# An antibody Fv at an arginine-bearing surface of glutathione peroxidase

An arginine in a loop of the target, glutathione peroxidase, distinguished this site: every CDR loop of the starting antibody's heavy chain converged on it. All structures and binding outcomes described here were predicted by computation, not measured.

Target: MNMSDTNEKPTLPDHLSGNPRSPHFVEECFNHRIGIRLNGKERTDVEEYCISEGWVKIPSPKALDRRGQPILITLKGTVEAFYI

Starting Fv: VH: EVQLVESGGGLVQPGGSLRLSCAASGFTLGDFAINWVRQAPGKGLEWVGEIDVEDDEVTTHYAESVKGRFTISRDDSKNSLYLQMNSLKTEDTAVYYCARFETPYYGYSDSGLSADPWGQGTTVTVSS VL: DIVMTQTPLSLSVTPGQPASISCKSSQSLNAMSRNAYLNWVLQKPGQSPQRLIYEASKRYSGVPDRFSGSGSGTDFTLKISRVEAEDVGVYYCMQNMRYVTFGQGTKLEIK

The two are predicted to dock like this:
């Protein structure tokens, strides 16, 4: 029996984070590529989304934390998530 | 300019204890996840554990092979961290490195992380 | 724990020829906006390890472009397009999605 048969795509949740340490990280969703639209426009920089609350989080292009990592900023709008 | 320097290795008998030190310079150690990695003679790299800060809380996590025997701590006033090794076994014989493995975000290949600092290591020998 | 499996465990290569190393993880290392949480590390003889590749395919500053990484999900490859004498050492894949684990290493030697 092949225990790696994870080809079925789980329903993308309302709230999903790309941070493995987040309570909103759902490992099985990342067996596949995920696409995000905000207000009908595809984005490739989304780290977290919530459809019902209508936002995505993206890395700031300029603001860094003390580790030199981009601070996440929230953009509001109509969010669509889909498998590519 | 960014450096990590390990010290405190030596010869110890099975069941003994040893404390390793890792001193950071050129960056504030408490701002990053710092890892201990070891390499037994003639063997590959093995992750030992990490210390990090999440939401202003210090967290530690350990490989199963050392959990309960090893403890990572840090002293921000000395910009240093420590590996306390108890109940040592012969299989703990290795060169021990401390390392910073922060992944650059969004295509940064060398922002503050261009020197992926690994020390030269400190040798621990556990032998009767 | 995420298990990382490398093949081959050793390579002997004529200078100027390509080399290829495979790494498989026990679970997907994919990220949302980043590439995968997969890194390649080189340890040259008598030296400390150094990371060459992060996010499966991105090179650190100073790493020659003859090194290229590829892959996603659970399957990853490091390629050296033209092996040089300075490339001798042990290559490890390393995941940093859930803490850190290393592959067994692949020793690269010159014929």
């Amino acid at each position: 029996m092949n225990m790696s048969d994870t080809n079925e795509k789980p329903t993308l949740p309302d709230h999903l984070s790309g941070n493995p340490r987040s309570p909103h990280f759902v490992e099985e969703c990342f067996n596949h590529r995920i696409g995000i639209r905000l207000n009908g426009k595809e984005r490739t920089d989304v780290e977290e989304y919530c459809i019902s609350e209508g936002w995505v989080k993206i890395p700031s292009p300029k603001a860094l934390d003390r580790r030199g990592q981009p601070i996440l900023i929230t953009l509001k709008g109509t969010v669509e998530a889909f498998y590519i | 300019e960014v450096q990590l320097v390990e010290s405190g290795g030596g010869l110890v008998q099975p069941g003994g204890s040893l404390r390793l030190s890792c001193a950071a310079s050129g960056f504030t150690l408490g701002d990053f996840a710092i890892n201990w990695v070891r390499q037994a003679p003639g063997k590959g790299l093995e992750w030992v554990g990490e210390i990090d800060v999440e939401d202003d809380e210090v967290t530690t996590h350990y490989a199963e092979s050392v959990k309960g025997r090893f403890t990572i701590s840090r002293d921000d006033s000395k910009n240093s961290l420590y590996l306390q090794m108890n109940s040592l076994k012969t299989e703990d014989t290795a060169v021990y490195y401390c390392a910073r493995f922060e992944t650059p975000y969004y295509g940064y290949s060398d922002s503050g992380l261009s020197a992926d600092p690994w020390g030269q290591g400190t040798t621990v020998t556990v032998s009767s | 724990d995420i298990v990382m499996t490398q093949t081959p465990l050793s390579l002997s290569v004529t200078p100027g020829q390509p080399a290829s190393i495979s790494c498989k993880s026990s679970q997907s290392l994919n990220a949302m906006s980043r590439n995968a949480y997969l890194n390649w590390v080189l340890q040259k003889p008598g030296q400390s390890p150094q990371r060459l590749i992060y996010e499966a395919s991105k090179r650190y500053s100073g790493v020659p472009d003859r090194f290229s990484g590829s892959g996603s999900g659970t399957d990853f490859t490091l390629k050296i397009s033209r092996v040089e004498a300075e490339d001798v050492g042990v290559y490890y894949c390393m995941q940093n999605m859930r803490y850190v684990t290393f592959g067994q290493g692949t020793k690269l030697e010159i014929k």

Binder residues are marked HC (heavy chain) or LC (light chain), and unmarked residues belong to the target. Numbering is sequential along each chain and follows no antibody scheme.

In the starting model, acidic HC residues surrounded that arginine, Arg67, along with Arg21 and Arg66. CDR-H3 lay against Glu47, Pro59, Gln69 and Pro70, while the LC covered the surface around Pro20 and Phe30.

## The Pro20 surface and the flanking arginines

The first variant combined HC A33G with LC Y37W. HC Ala33 had only grazed Arg67, and LC Tyr37 had rested on Pro20. When the pair was introduced, predicted binding improved, and both substitutions were carried forward. LC Trp37 still lay on Pro20, and LC Met32 exchanged contact with Val46 for Ile36. The broader indole may have covered the proline ring better, although its effect was not separated from that of the glycine.

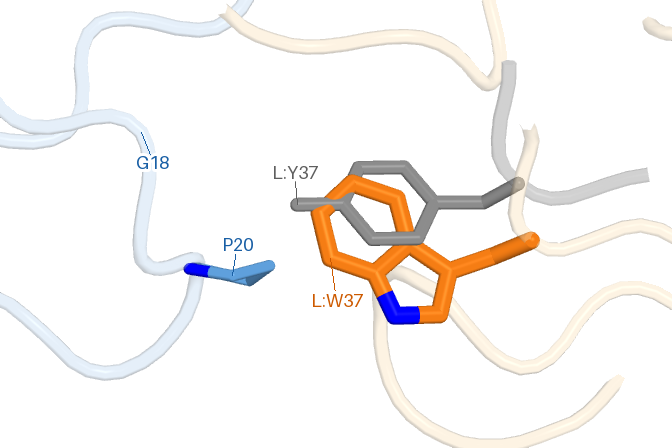
LC Y37W beside Gly18 and Pro20, with the old side chain gray, the new one orange and target residues blue. Only one of the repeated predictions is pictured each time, with dashes for its possible hydrogen bonds; the text counts only contacts that most of the models share.

HC F32L, HC E50Q and LC R34Q replaced a ring lying on Arg67, a salt bridge to Arg21 and a salt bridge to Glu47, respectively. The variant's computed affinity came out far behind the best design so far. No reliable complex was obtained. Neutralizing charges opposite complementary partners was a plausible cause, but losing the ring may also have mattered.

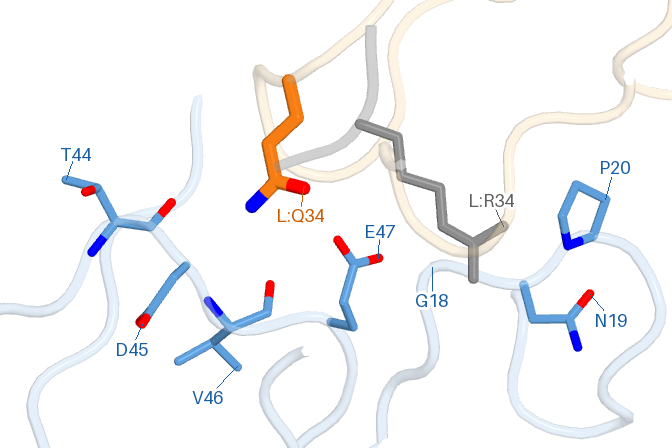
LC R34Q, overlaid on the earlier design's pose, near Pro20, Asp45 and Glu47.

HC T103N was paired with LC M32R. HC Thr103 had made a backbone hydrogen bond to Gln69, and LC Met32 had nestled among Leu16, Ser17, Gly18, Phe30, Ile36, Glu47 and Tyr49. Under these substitutions, the modelled interface became much weaker. The Fv could not be placed with confidence, probably because a largely nonpolar pocket suited to methionine accommodated a charged guanidinium group poorly.

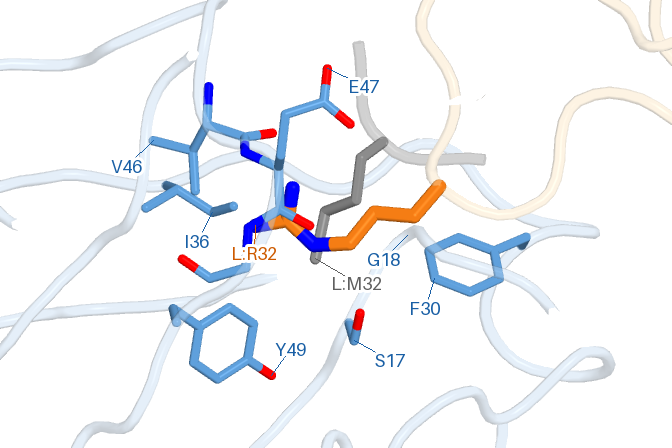
LC M32R, overlaid on the earlier design's pose, among Phe30, Ile36, Glu47 and Tyr49.

HC E54V and HC T103R changed a glutamate then packed against Arg21 and the threonine bonded to Gln69. In silico, affinity was about the same, and the pair was not retained. HC Val54 still lay against Arg21, and HC Arg103 kept the Gln69 bond, although HC Tyr105 left Pro70. A bond made through the backbone presumably placed few demands on the side chain.

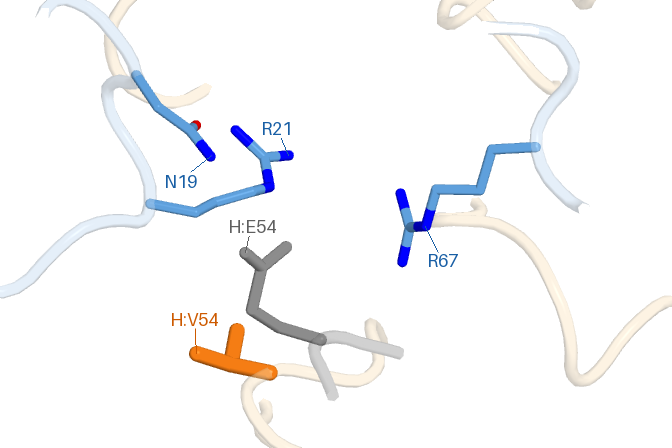
HC E54V with Asn19, Arg21 and Arg67.

LC A31S and LC M97L altered an alanine touching Gly18, Phe25 and Phe30 and a methionine touching Pro20 and Phe25. Their introduction left predicted binding essentially unchanged, and neither was kept. LC Ser31 only brushed Phe30, and LC Leu97 held Pro20 alone. LC Asn30 gained packing and a hydrogen bond at Phe30, which may have offset those losses.

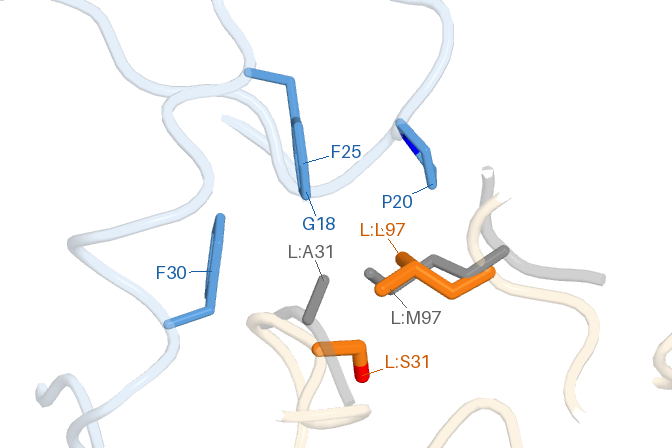
LC A31S and LC M97L with Gly18, Pro20, Phe25 and Phe30.

## CDR-H1 and CDR-H2 between Arg21 and Arg67

HC D52A and HC V53D came next. HC Asp52 had formed salt bridges with Arg21 and Arg67, and HC Val53 a backbone hydrogen bond to Arg67. Set against the best design so far, this variant came out behind in predicted affinity. Neither new residue held a stable contact, and LC Met97 left Pro20. An acid moved one position along apparently could not replace one seated between the arginines.

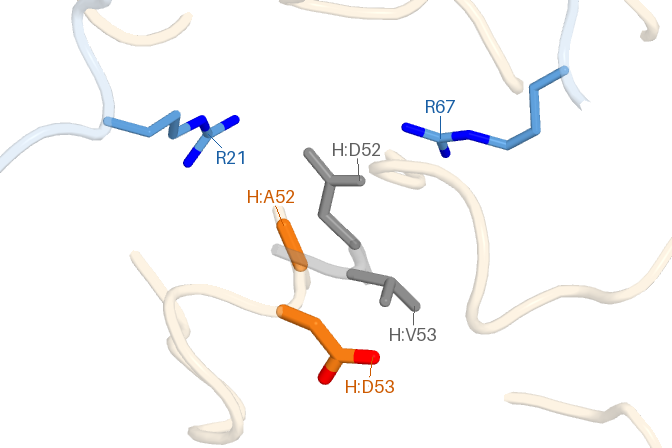
HC D52A and HC V53D with Arg21 and Arg67.

HC G33L and LC R34Y replaced a glycine at the fringe of Arg67 and the arginine paired with Glu47. The computed interface became much weaker. The Fv shifted, LC Tyr34 found no lasting partner, and HC Leu33 only skimmed Arg21. Salt bridges from HC Asp52 to Arg21 and from HC Glu102 to Arg67 disappeared. Crowding by the leucine, loss of the Glu47 pairing, or both could have caused the shift.

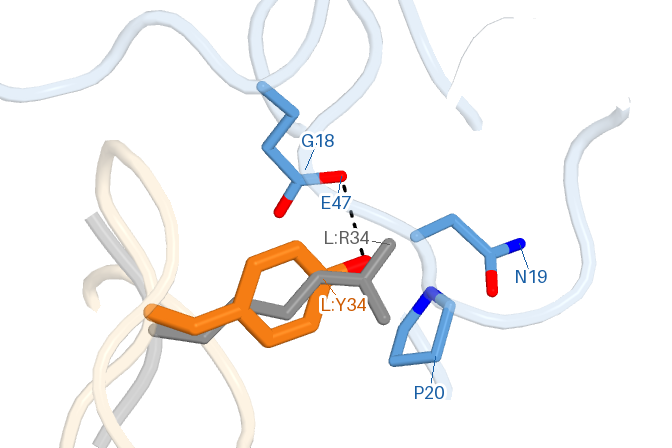
LC R34Y with Gly18, Asn19, Pro20 and Glu47.

HC F32Q, HC D52Y and LC M32D changed the ring on Arg67, the aspartate between the arginines and the methionine in the Phe30 pocket. Together they were expected to lower affinity sharply. No dependable binding mode emerged. Burying a carboxylate near Glu47 was probably costly, but either HC substitution could also have contributed.

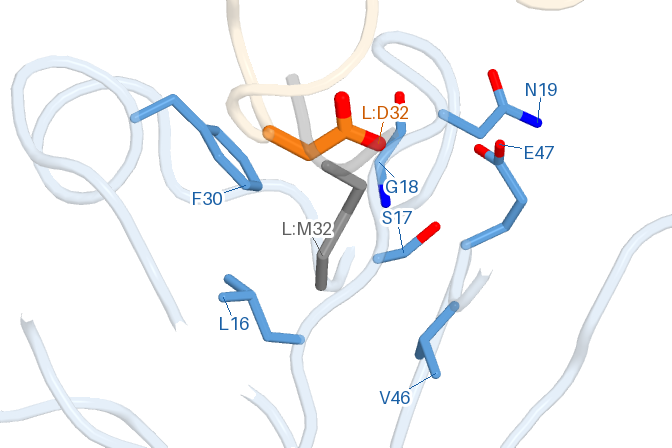
LC M32D, overlaid on the earlier design's pose, among Leu16, Phe30, Val46 and Glu47.

## The Ser60 to Pro70 loop and CDR-L3

HC V53D was then combined with HC D110N and HC G112S. HC Val53 had bonded to Arg67 through its backbone, whereas HC Asp110 and HC Gly112 had no persistent target contact. When these entered the best design so far, predicted binding improved greatly, and all three were carried forward. HC Asn110 lay against Gly68 and hydrogen-bonded to its backbone. HC Tyr108 gained a bond to the Ser60 backbone and packing on Ser60 and Pro61, while HC Asp53 scarcely reached Arg67 and HC Ser112 remained unengaged. An amide can donate a hydrogen bond where a carboxylate cannot, which may have helped seat CDR-H3, though no variant isolated this substitution.

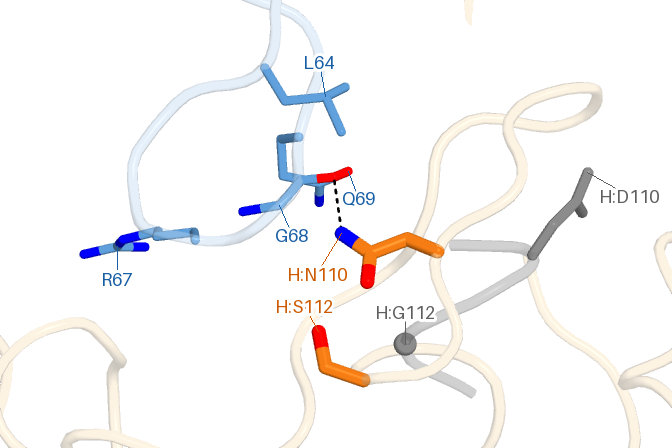
HC D110N and HC G112S near Leu64, Arg67, Gly68 and Gln69, with the old binder overlaid on the new pose.

HC D31N, HC V58I and LC M97F followed. HC Asp31 had formed a salt bridge with Arg66, HC Val58 had no regular partner, and LC Met97 had rested on Pro20. Computed affinity came out far behind the best design so far. HC Asn31 hydrogen-bonded to Arg66 without the charge pairing, and LC Phe97 reached Pro20 and Phe25. Some contacts formed elsewhere, but HC Tyr105 lost its bond to Glu47 and HC Tyr108 its bond to Ser60. The missing charge or the bulkier ring may have been responsible.

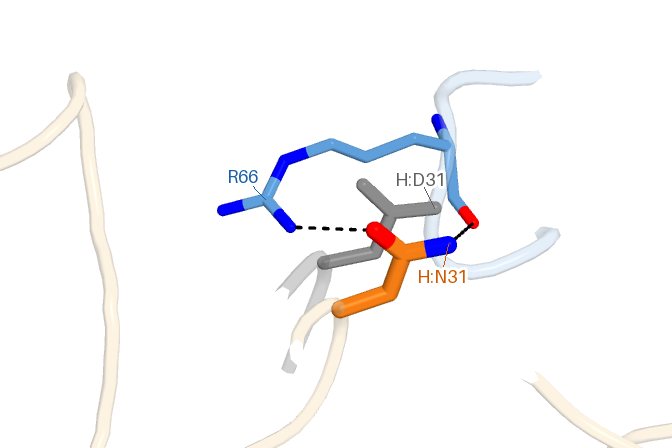
HC D31N with Arg66.

LC M97F was next paired with LC R98K, changing the methionine on Pro20 and an arginine without a stable contact. Under this pair, the modelled interface became far weaker. The complex could not be predicted reliably. Since the lysine preserved the charge, the rigid phenyl ring was the likelier cause.

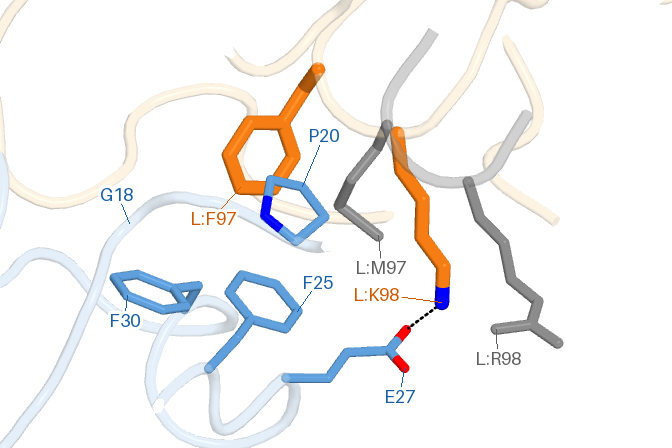
LC M97F and LC R98K with Pro20, Phe25, Glu27 and Phe30.

Another variant joined HC S114Q, at a serine with no sustained contact, to LC M97F at the Pro20 surface. In silico, affinity fell steeply, and the Fv's placement was again uncertain. Phenylalanine had now fared poorly with different companions, whereas leucine had been tolerated in an earlier design. This suggested a preference for an aliphatic side chain at LC position 97, although the ring was never tested alone.

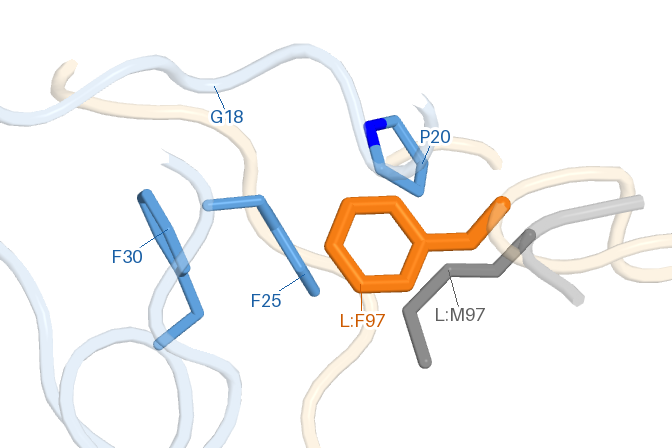
LC M97F with Gly18, Pro20, Phe25 and Phe30.

## Arg66, Gln69 and the Arg33 edge

HC D31N, LC A31Q and LC R98K altered the acid paired with Arg66, an alanine now backbone-bonded to Arg33, and the unengaged CDR-L3 arginine. Their introduction greatly weakened predicted binding. HC Asn31 stayed against Arg66 without a salt bridge, and LC Gln31 hardly met Phe30. HC Asn110 left Gly68, and LC Asn35 lost its backbone bond to Arg33, suggesting that the seating of both chains was disturbed.

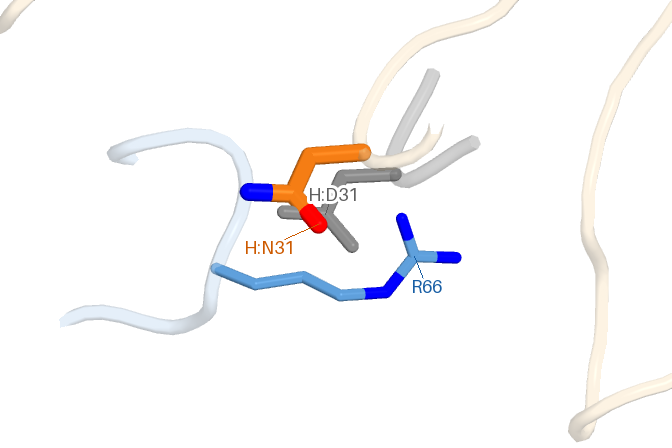
HC D31N beside Arg66.

HC D31T, HC E102L and HC Y105L were tested together. HC Asp31 had paired with Arg66, and HC Glu102 had engaged Arg67 and Gln69. HC Tyr105 had bonded to Glu47 and Gln69 while lying on Pro59 and Pro70. The variant's expected affinity came out far behind. HC Thr31 kept contact only with Arg67, HC Leu102 disengaged, and HC Leu105 touched only Gln69. Removing acids from a basic surface and an aromatic ring from the prolines probably both contributed.

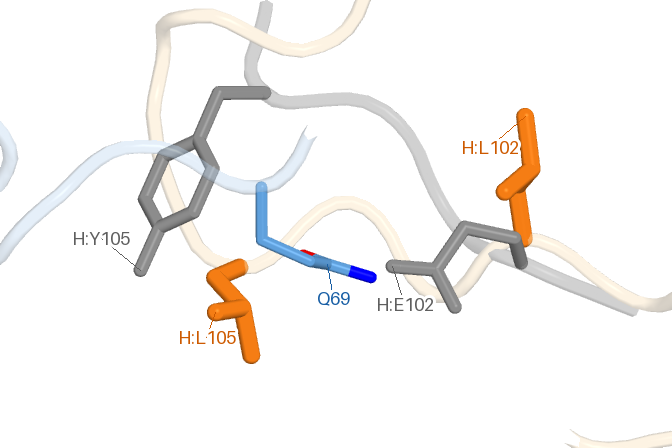
HC Y105L and HC E102L near Gln69, with the old binder overlaid on the new pose.

HC D31N and LC A31Q were also tried as a pair, at the Arg66 salt bridge and the Arg33 backbone bond. The computed interface became much weaker. The salt bridge, the Gly68 contacts and the backbone bonds to Arg33 were again lost, so LC R98K was not needed for this pattern. Every variant lacking HC Asp31 fared poorly, which pointed to its charge, but the larger LC glutamine remained an alternative explanation.

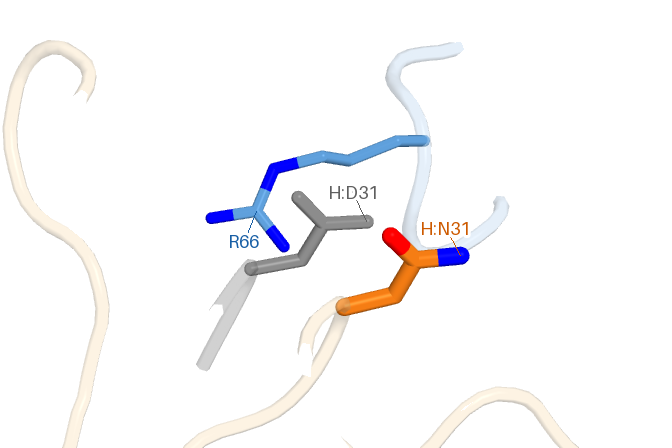
HC D31N shown with Arg66.

## CDR-H3 and the CDR-L1 rim

HC N110S and LC A31L replaced the asparagine on Gly68 and the alanine bonded to Arg33. They were predicted to lower affinity substantially. No trustworthy complex resulted, so contacts could not explain the loss. Serine may have been too short to reach Gly68, or leucine too large for its place in CDR-L1.

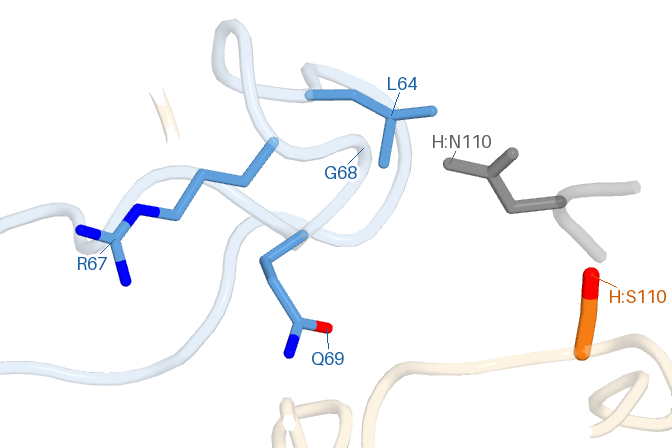
HC N110S, overlaid on the earlier design's pose, near Leu64, Arg67, Gly68 and Gln69.

HC D52E and LC S33N lengthened the aspartate bridging Arg21 and Arg67 and a serine that touched Asp45 and bonded to Glu47. When they were introduced, modelled binding weakened greatly. LC Asn33 kept the serine's contacts and added Val46 packing and a bond to the Asp45 backbone. However, HC Glu52 paired only with Arg21, and HC Glu54 lost its salt bridge there. The reach of the acid therefore seemed to matter as well as its charge, though a cost from the asparagine was not excluded.

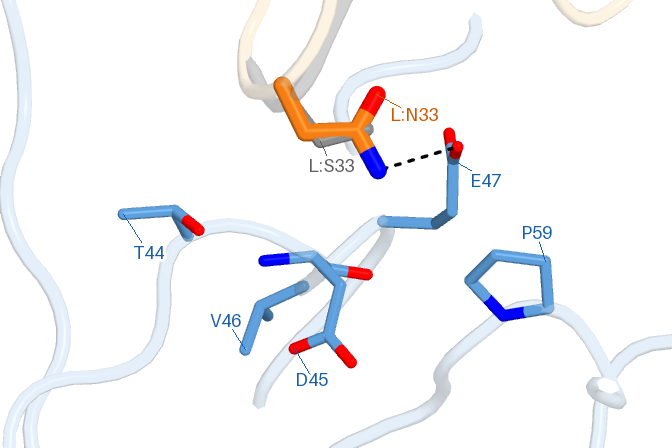
LC S33N with Thr44, Asp45, Val46, Glu47 and Pro59.

HC D53Q, HC Y108V and LC N30V changed an aspartate at the margin of Arg67, the tyrosine spanning Ser60, Pro61 and Pro70, and an asparagine bonded to the Phe30 backbone. Predicted affinity came out far behind the best design so far. HC Gln53 remained peripheral, HC Val108 lost hold of the target, and LC Val30 only grazed Phe30. HC Glu102, HC Thr103 and HC Tyr105 also lost polar contacts, suggesting that the tyrosine had helped steady CDR-H3.

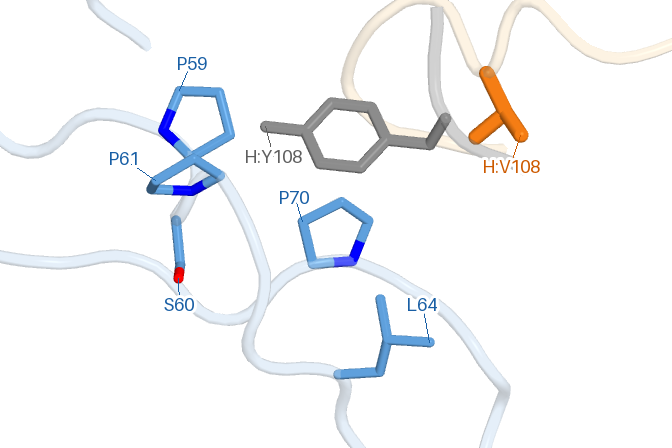
HC Y108V with Pro59, Ser60, Pro61, Leu64 and Pro70.

## The whole interface

The best design overall carried HC A33G, HC V53D, HC D110N, HC G112S and LC Y37W. Its interface was modelled with confidence, and its predicted binding was far better than that of the starting Fv.

Final Fv: VH: EVQLVESGGGLVQPGGSLRLSCAASGFTLGDFGINWVRQAPGKGLEWVGEIDDEDDEVTTHYAESVKGRFTISRDDSKNSLYLQMNSLKTEDTAVYYCARFETPYYGYSNSSLSADPWGQGTTVTVSS VL: DIVMTQTPLSLSVTPGQPASISCKSSQSLNAMSRNAWLNWVLQKPGQSPQRLIYEASKRYSGVPDRFSGSGSGTDFTLKISRVEAEDVGVYYCMQNMRYVTFGQGTKLEIK

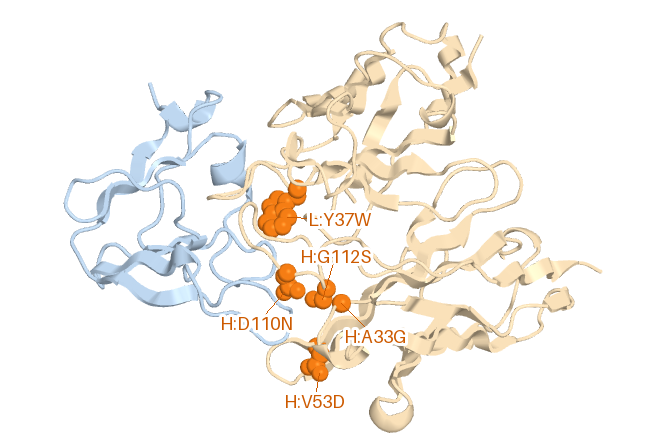
The final complex, with the target pale blue, the binder pale orange and side chains that differ from the start as orange spheres.

The predictions favored acids facing the target's arginines: HC Asp31 at Arg66, HC Glu50 at Arg21, HC Glu102 at Arg67, and the short HC Asp52 between Arg21 and Arg67. Along the stretch from Pro59 to Pro70, they favored tyrosines at HC positions 105 and 108 and asparagine at 110. In the LC, they favored nonpolar methionine at 32 in the Phe30 pocket, arginine at 34, and an aromatic residue at 37 with an aliphatic one at 97 over Pro20.

HC positions 54 and 103 tolerated change in an earlier design, while HC position 33 and LC position 31 appeared best kept small. Because substitutions came in groups, each of these preferences was an inference. The predictions argued against a charge at LC position 32, phenylalanine at LC position 97, shortening the CDR-H3 tyrosines, and neutralizing or lengthening the acid that reached both Arg21 and Arg67.